User: The target is the ChsH2 C-terminal OB-fold domain-containing protein from Actinomycetes.

Target sequence: MSEQKVSRLGPWVERPFPPLLPEIVPFWEGLRRHEFRLVKCRRCGACYYPYTVCVRHADIPDFDEMEWAPTSGRGTVFAHLTVHKVVDPAFQPDLPYVLALIELDEGPLFATRIVDCDPQDVRIGRRAAVKYHDVPGQDRTLPFFVLQD

Starting binder: GLARRKRLAARMFRPEGYDFIDDDDNIIIKEVDGKDIVYVFIGGDDDFDFDEDEIDEDDDYYVYYADLEAR

Predicted structure:
């Protein structure tokens, strides 16, 4: 019996990875440790993704006031779409899958895939939390999100 | 509006390795039965001209969207 359709990661095949920008290497290092890191202002605690100076204290922009800090990895669905067709064979086994912007509890909007759910259950305002996917055979971890109660 | 919805869609596709997607050049949104259907067009060579009236699913990358509203 075929299971009900769910947004899921299909069998892993070689596929493009998000670009590894030098300024966000600490974010990716954190993911390998199953930590969700954001750039955080030492003065006021405001968090940013992927990388910037604090906009609340921008009278003298200073990257030395910013540090990478572990954060909750939780947020709410801000926007979403369901992918029904893709030409790249690497992603075809995943169909249908959900892409989303998650408004993290710390403030930033984070683009990711929501997995392990019926796409119809994804609604604006639903809670979601990071699920770390360790890519088999590679030194990469991807930050997917799952719906929470 | 339309421009905002294109920007949100483009942003959601960036982690999938589509950092070249530009909401003005690669994304078409059509409303069908009250839903936004998002087509993302990925050309294969420099001479390719995109024509919204002649979309061919076999030539390009296409994505359907059910709900793109934000809080």
């Amino acid at each position: 019996m075929s299971e009900q359709k769910v947004s899921r990661l299909g069998p892993w095949v070689e596929r493009p990875f998000p670009p590894l920008l030098p300024e966000i290497v600490p974010f990716w290092e954190g993911l390998r440790r199953h930590e969700f890191r954001l750039v955080k202002c030492r003065r006021c605690g405001a968090c940013y993704y992927p990388y910037t100076v604090c906009v609340r204290h921008a009278d003298i922009p200073d990257f030395d006031e910013m540090e990478w800090a572990p954060t909750s990895g939780r947020g709410t669905v801000f926007a979403h779409l369901t992918v029904h067709k893709v030409v790249d064979p690497a992603f075809q086994p995943d169909l249908p899958y959900v892409l989303a912007l998650i408004e993290l509890d710390e403030g930033p909007l984070f683009a990711t895939r929501i997995v392990d759910c019926d796409p119809q259950d994804v609604r604006i305002g639903r809670r979601a939390a990071v699920k770390y996917h360790d890519v088999p055979g590679q030194d990469r971890t991807l930050p997917f999100f799952v719906l929470q109660d | 509006g339309l421009a905002r919805r294109k920007r949100l869609a483009a942003r959601m596709f960036r982690p999938e390795g589509y950092d070249f997607i530009d909401d003005d050049d690669n994304i078409i949104i059509k409303e069908v039965d009250g839903k936004d259907i998002v087509y993302v067009f990925i050309g294969g060579d420099d001479d390719f001209d995109f024509d919204e009236d002649e979309i061919d699913e076999d030539d390009d990358y296409y994505v359907y969207y059910a709900d793109l509203e934000a809080r």

Model: All structures and binding effects here are computed predictions, so they may be mistaken.

User: What does Phe13Leu/Tyr61Phe/Tyr62Met/Asp67Glu do to the binder? Phe13, in helix 1, rests against target Leu81, Val83 and Leu99. Tyr61 has no steady partner, Tyr62 grazes target Lys85, and Asp67 grazes target His80 and Leu81.

Model: This mutant comes out behind in the prediction, so the starting design remains the reference. It cannot be placed reliably on the target. Leucine may fill that hydrophobic patch less well than phenylalanine, but the four edits cannot be separated.

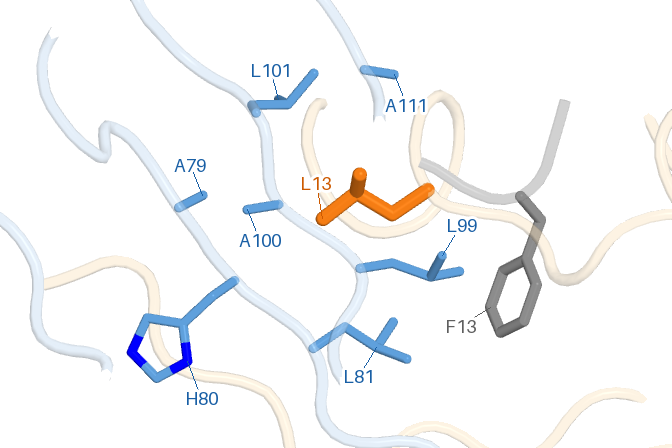
Phe13Leu near target Leu81, Leu99 and Leu101, with the old side chain gray, the new one orange and target residues blue. Dashes in these pictures mark polar contacts in a single prediction; the discussion ignores those that don't recur across predictions.

User: And Asp19Gln/Tyr64Leu? Binder loop residue Asp19 brushes target Pro19, while Tyr64, in strand 3, lightly touches target Val83 and Lys85.

Model: Predicted binding is about unchanged, and the reference stays. Gln19 settles against target Pro19, and Leu64 against target Val83 and Val86. Leucine suits valine neighbors chemically, yet the closer contacts bring no net gain.

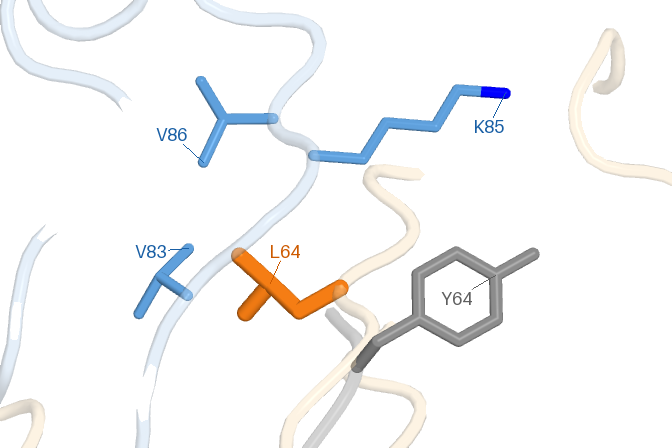
Tyr64Leu with target Val83, Lys85 and Val86.

User: What about Asp19Asn/Tyr61Leu? Asp19 has that faint contact with target Pro19, and Tyr61, in a loop, has no lasting one.

Model: The mutant comes out level in the prediction and is not kept. Asn19 and Leu61 only skim target Pro19 and Val87 respectively, and binder Arg71 leaves target Ile124. Both edited positions seem peripheral.

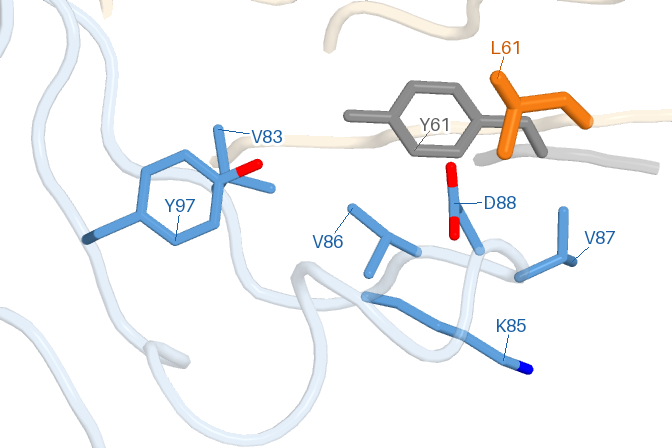
Tyr61Leu with target Lys85, Val86 and Val87.

User: How does Tyr64Ala fare, given the ring's light contact with target Val83 and Lys85?

Model: It is predicted to strengthen binding and becomes the reference. Ala64 nestles against target Leu81 and Val83. Removing the bulky ring probably lets strand 3 lie closer to the target's strand, where their backbones can hydrogen-bond.

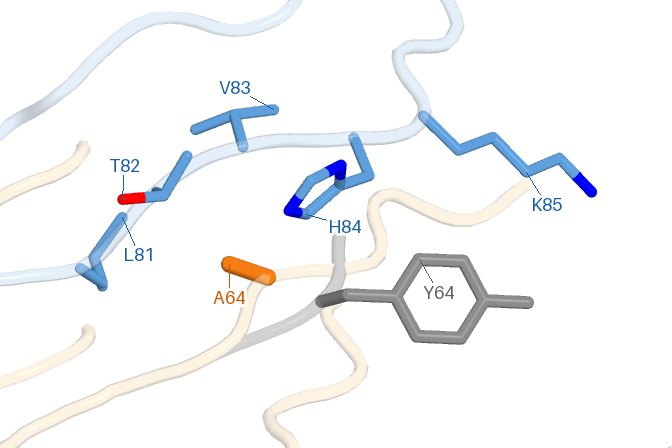
Tyr64Ala beside the target stretch from Leu81 to Lys85.

User: What happens with Arg11Glu/Asp67Glu? Arg11, in helix 1, lies against target Leu101 and Leu109 and hydrogen-bonds to Leu109's backbone. Asp67 now pairs backbones with target His80 and contacts both it and Ile124.

Model: Predicted binding hardly moves, so the reference stands. Glu11 keeps only target Leu101, and Glu67 just grazes target His80. The lost hydrogen bonds appear dispensable, unless something compensates for them.

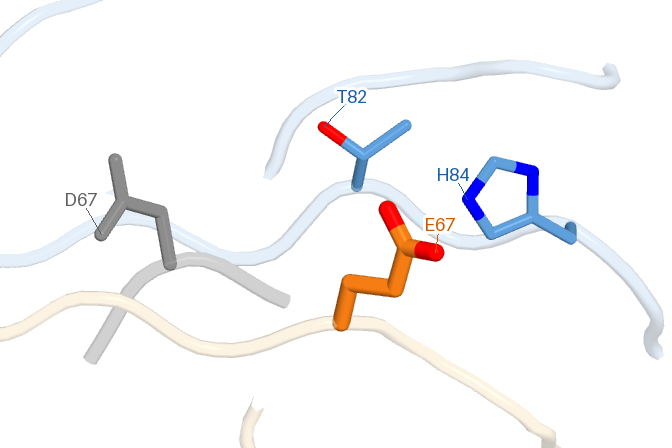
Asp67Glu with target Thr82 and His84.

User: And Pro15Ala, in the loop after helix 1, where proline leans on target Ala111?

Model: The prediction shows no real difference, and the edit is dropped. Ala15 keeps that contact, while binder Glu16 loses touch with target Phe91. Proline's rigid ring seems unnecessary here.

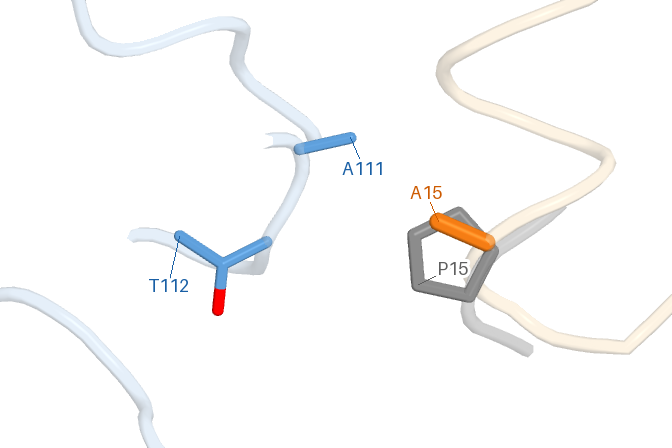
Pro15Ala with target Ala111 and Thr112.

User: What does Tyr65Leu do? This strand 3 tyrosine lies against target His84 and makes a backbone hydrogen bond with target Thr82.

Model: It ties with the reference in the prediction and is not adopted. Leu65 pairs backbones with target His84 and Lys85 and rests on Lys85; binder Glu16 again leaves target Phe91. The strand apparently can change its alignment at little cost.

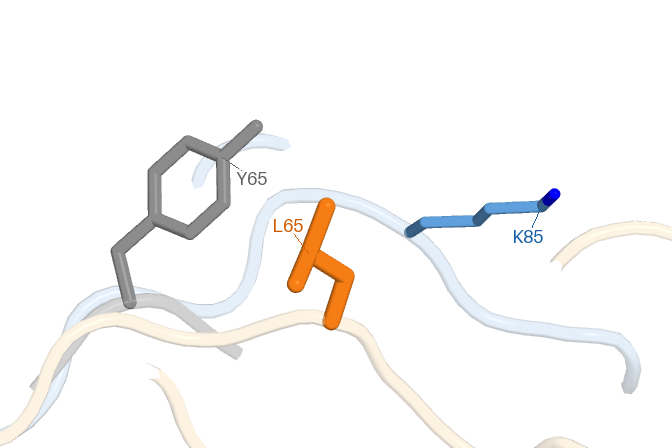
Tyr65Leu with target Lys85.

User: How about Ile42Thr/Glu69Gln? Loop residue Ile42 sits against target Val87, and Glu69, in strand 3, brushes target Ile124.

Model: The pair is predicted to weaken binding greatly and is discarded. No dependable binding arrangement emerges. Polar threonine could spoil a hydrophobic contact or the binder's own fold, but the loss of charge at position 69 could also matter.

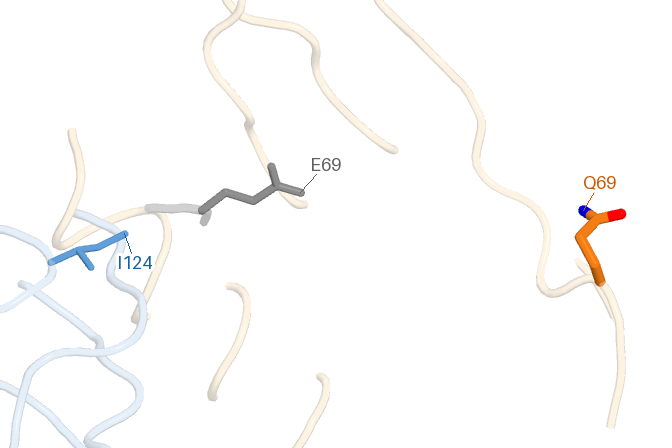
Glu69Gln with target Ile124.

User: And Ala64Glu, where alanine meets target Leu81 and Val83?

Model: It comes out behind in the prediction, so alanine stays. Glu64 finds no steady partner, and binder Pro15 loses its hold on target Ala111. A longer, charged side chain probably suits this tight, nonpolar spot poorly.

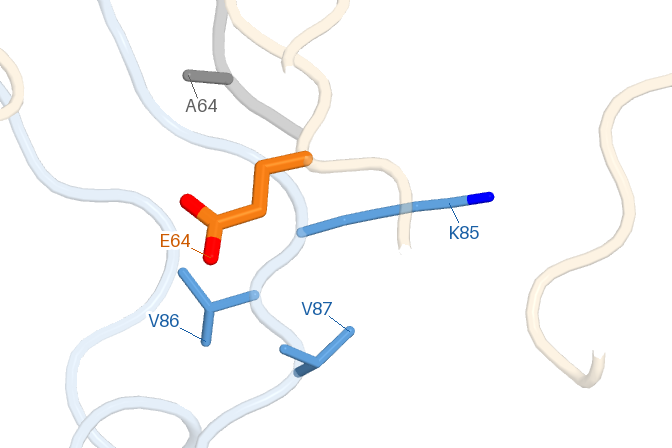
Ala64Glu with target Lys85, Val86 and Val87.

User: What comes of Tyr61Phe/Tyr62Val? In the reference, these loop tyrosines lie against the target, Tyr61 at Lys85 and Tyr62 at Val86 and Val87.

Model: This mutant comes out ahead in the prediction and is the new reference. Phe61 has no steady contact, and Val62 only skims target Lys85 and Val87. Binder Pro15 and Glu16 also loosen from target Ala111 and Phe91. These losses do not explain the gain. Valine favors strands and might help the adjoining strand 3 settle, though neither edit is isolated.

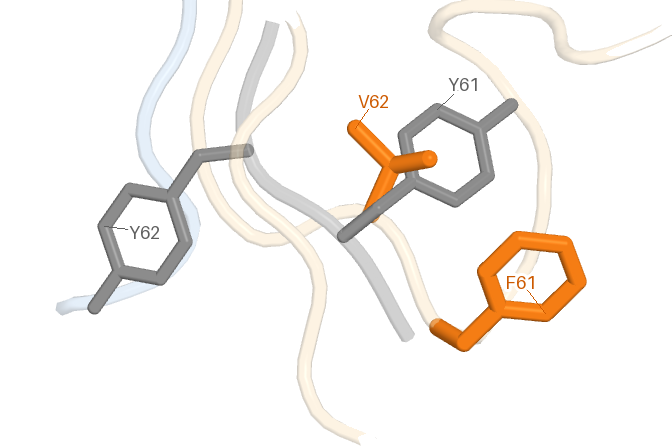
Tyr61Phe/Tyr62Val, with no target residue near enough to be drawn.

User: What about Arg11Glu/Pro15Asp/Asp36Leu/Gly44Glu? Arg11 still touches target Leu101 and Leu109, with its hydrogen bond, and Pro15 grazes target Ala111. Asp36, in strand 2, and loop residue Gly44 have no steady target partners.

Model: Together they leave predicted binding about the same, and none is kept. Glu11 retains target Leu101, Asp15 rests on target Ala111, and binder Glu69 picks up target Ile124. Leu36 and Glu44 stay off the interface. This side of the site seems to tolerate added negative charge.

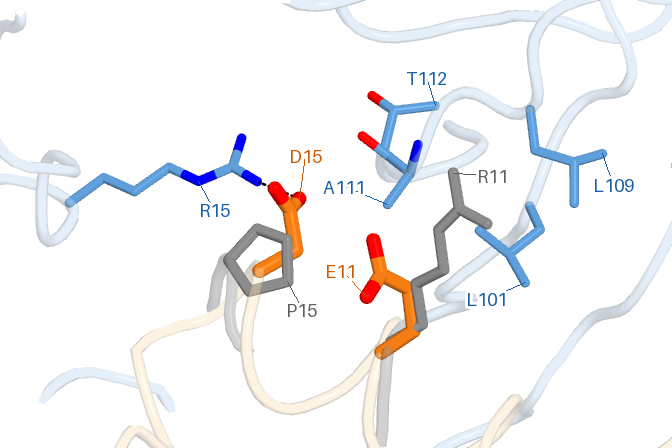
Arg11Glu/Pro15Asp with target Leu101, Leu109 and Ala111.

User: What does Pro15Ala do in this reference, where proline only brushes target Ala111?

Model: Again the prediction is essentially flat, so proline remains. Ala15 sits more firmly against target Ala111, but that small contact appears to count for little.

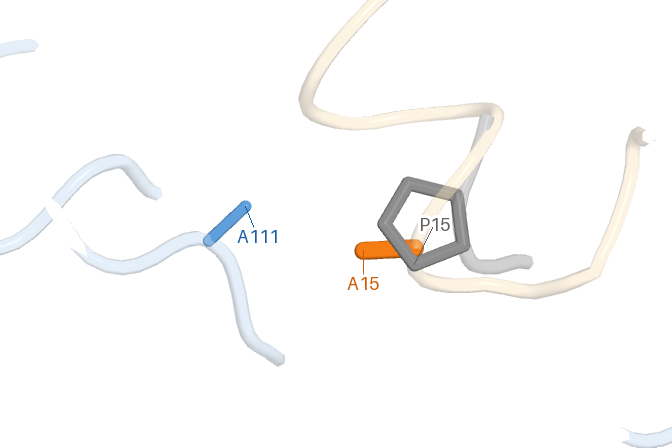
Pro15Ala with target Ala111.

User: And Ala64Leu? The alanine now lightly touches target Lys85 and Val86.

Model: Leucine is predicted to weaken binding and is not kept. It reaches target Leu81 and Val83, and binder Pro15 regains target Ala111. However, binder Val63 loses its contact and backbone bond with target Val87, and binder Tyr65 its backbone bond with target Lys85. Bulk probably disturbs the strand pairing, consistent with alanine also outdoing tyrosine and glutamate here.

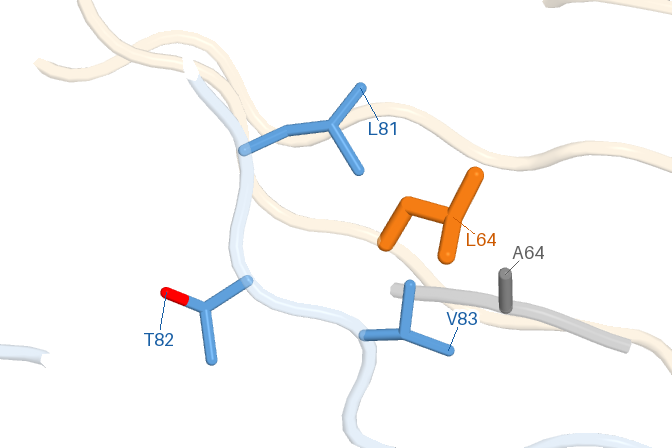
Ala64Leu with target Leu81, Thr82 and Val83.

User: How does Ala66Met/Leu68Ile fare? Both are in strand 3, with Ala66 against target Leu81 and Val83, and Leu68 against Leu81.

Model: The mutant falls behind in the prediction, and the reference holds. The binder shifts: Met66 keeps only target Leu81, and Ile68 has no steady contact. Binder Val63 trades its backbone partner, target Val87, for His84, and binder Leu8 leaves target Phe78. New contacts from binder Pro15 and Val62 do not compensate. Crowding at 66 or altered branching at 68 could be pushing the strand out of alignment.

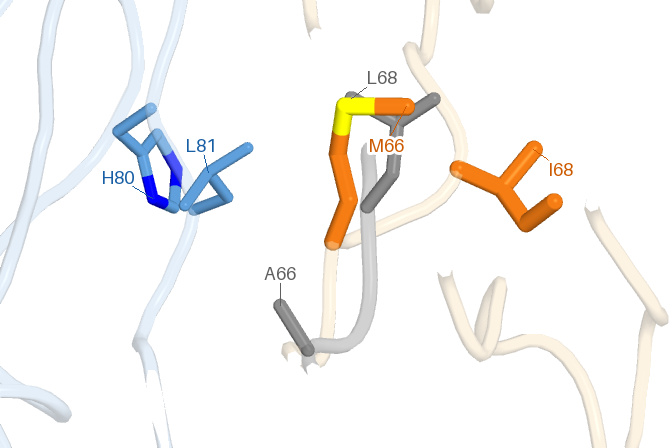
Ala66Met/Leu68Ile with target His80 and Leu81.

User: What about the loop edits Glu16Lys/Asp58Glu? Glu16 touches target Leu99 and forms a salt bridge with target Arg113, while Asp58 grazes target Lys85.

Model: Binding is predicted to weaken, so both are dropped. Lys16 contacts target Phe91 and Leu99 but puts a positive charge beside Arg113. Glu58 still grazes target Lys85, and binder Asp67 gains a hydrogen bond to the backbone of target Thr82. Turning attraction into repulsion at 16 is the likelier cause, though it is not tested alone.

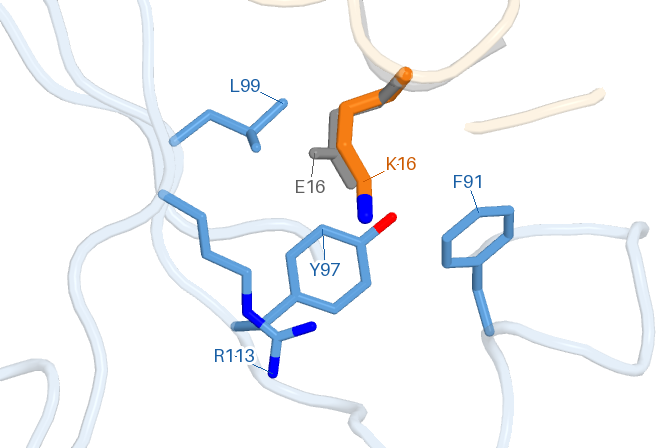
Glu16Lys with target Phe91, Tyr97, Leu99 and Arg113.

User: And Phe13His, at the ring that rests on target Leu81, Val83 and Leu99?

Model: It comes out far behind in the prediction, and phenylalanine stays. The binder no longer has a reliable placement. Histidine is smaller and more polar, so it probably fills this greasy patch poorly. The mutant containing the smaller Leu13 also lost its placement, suggesting that both size and hydrophobicity matter.

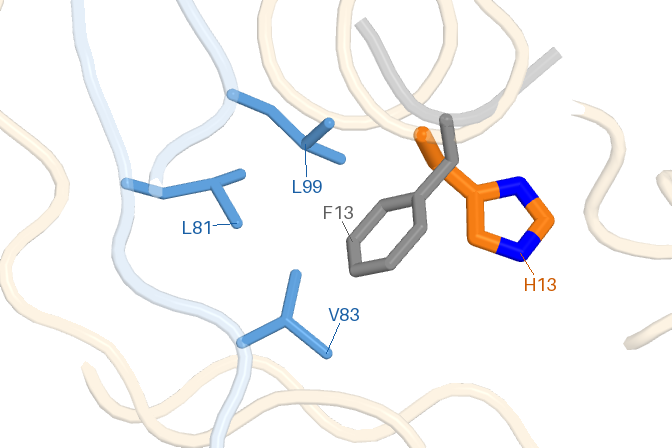
Phe13His with target Leu81, Val83 and Leu99.

User: What does Arg11Glu/Tyr18Phe/Asp36Leu/Asp67Glu do? Arg11 holds target Leu101 and Leu109, loop residue Tyr18 brushes target Val86, and Asp36 has no steady partner. Asp67 pairs backbones with target Thr82 and hydrogen-bonds to target His84.

Model: This combination is predicted to strengthen binding and takes over as the reference. Phe18 settles onto target Val86, Glu11 keeps target Leu101, Leu36 stays off the interface, and Glu67 keeps only the backbone bond. Binder Glu16 lies closer against target Arg113, while binder Glu69 loses a hydrogen bond to target His80 and binder Arg71 leaves target Phe78. The other three edits appeared in neutral mutants, so a better nonpolar fit at 18 is a plausible reason, but nothing isolates it.

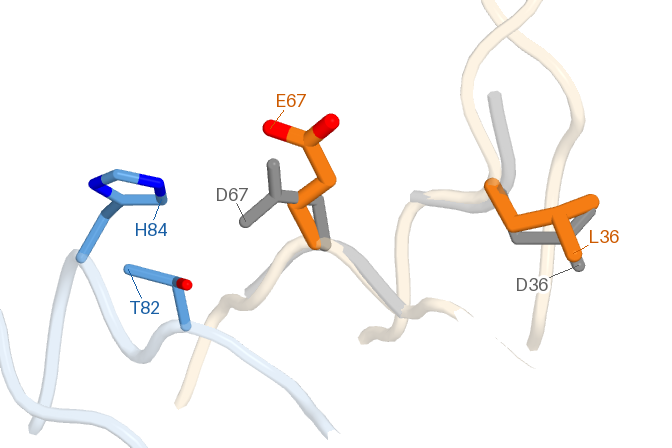
Asp67Glu/Asp36Leu, with target Thr82 and His84.

User: And Leu8Asn/Pro15Asp/Ala66Val/Leu68Ile? Leu8, in helix 1, lies against target Phe78 and Leu101, and Pro15 grazes target Pro18 and Ala111. Ala66 meets target Leu81 and Val83, and Leu68 meets Leu81.

Model: The prediction puts this mutant far behind, and it is not kept. The binder shifts, with Asn8 on target Ala79 and Leu101, Asp15 on target Ala111, Val66 on target Leu81 alone, and Ile68 without a steady partner. Binder Val63 again swaps target Val87 for His84, displacing binder Tyr65's backbone bond there, while binder Ile42 and Val62 gain contacts. The slip resembles that of Ala66Met/Leu68Ile, and polar asparagine on a hydrophobic surface may add to the cost.

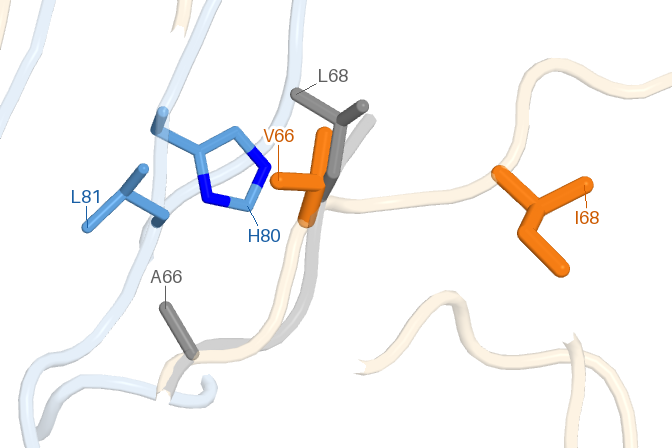
Ala66Val/Leu68Ile with target His80 and Leu81.

User: Which design is best overall?

Model: The one carrying Arg11Glu/Tyr18Phe/Asp36Leu/Tyr61Phe/Tyr62Val/Tyr64Ala/Asp67Glu. It comes out far ahead of the start in the prediction, with a confidently modelled interface.

Final binder: GLARRKRLAAEMFRPEGFDFIDDDDNIIIKEVDGKLIVYVFIGGDDDFDFDEDEIDEDDDFVVAYAELEAR

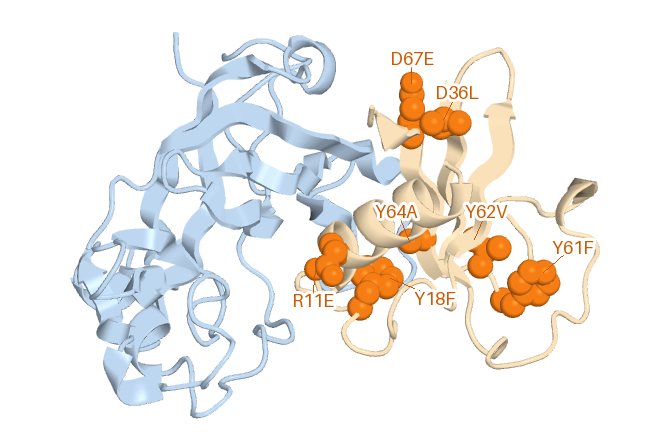
The whole final complex, with the target pale blue, the binder pale orange and side chains that differ from the start as orange spheres.

User: What does this target want from a binder?

Model: The predictions favor hydrophobic side chains on helix 1. Binder Leu8, Met12 and especially Phe13 cover the surface formed by target Phe78, Leu81, Val83, Leu99 and Leu101. In the following loop, they favor an acid at 16 facing target Arg113, and possibly phenylalanine at 18 against target Val86.

They also favor an edge-to-edge strand pairing, with binder positions 63, 65, 67 and 69 making backbone hydrogen bonds along the target from Val87 to His80. That pairing appears to work best with alanine at 64 and, less certainly, alanine at 66 and leucine at 68. The Phe61/Val62 pair helps in the prediction, while binder positions 11, 15 and 19 look tolerant.

The predictions argue against a smaller or polar residue at 13, positive charge at 16, and bulk or charge at 64. Polar replacements at 8 and 42 are suspect too, though seen only in combinations. Extra side-chain contact does not appear to pay when it costs backbone pairing.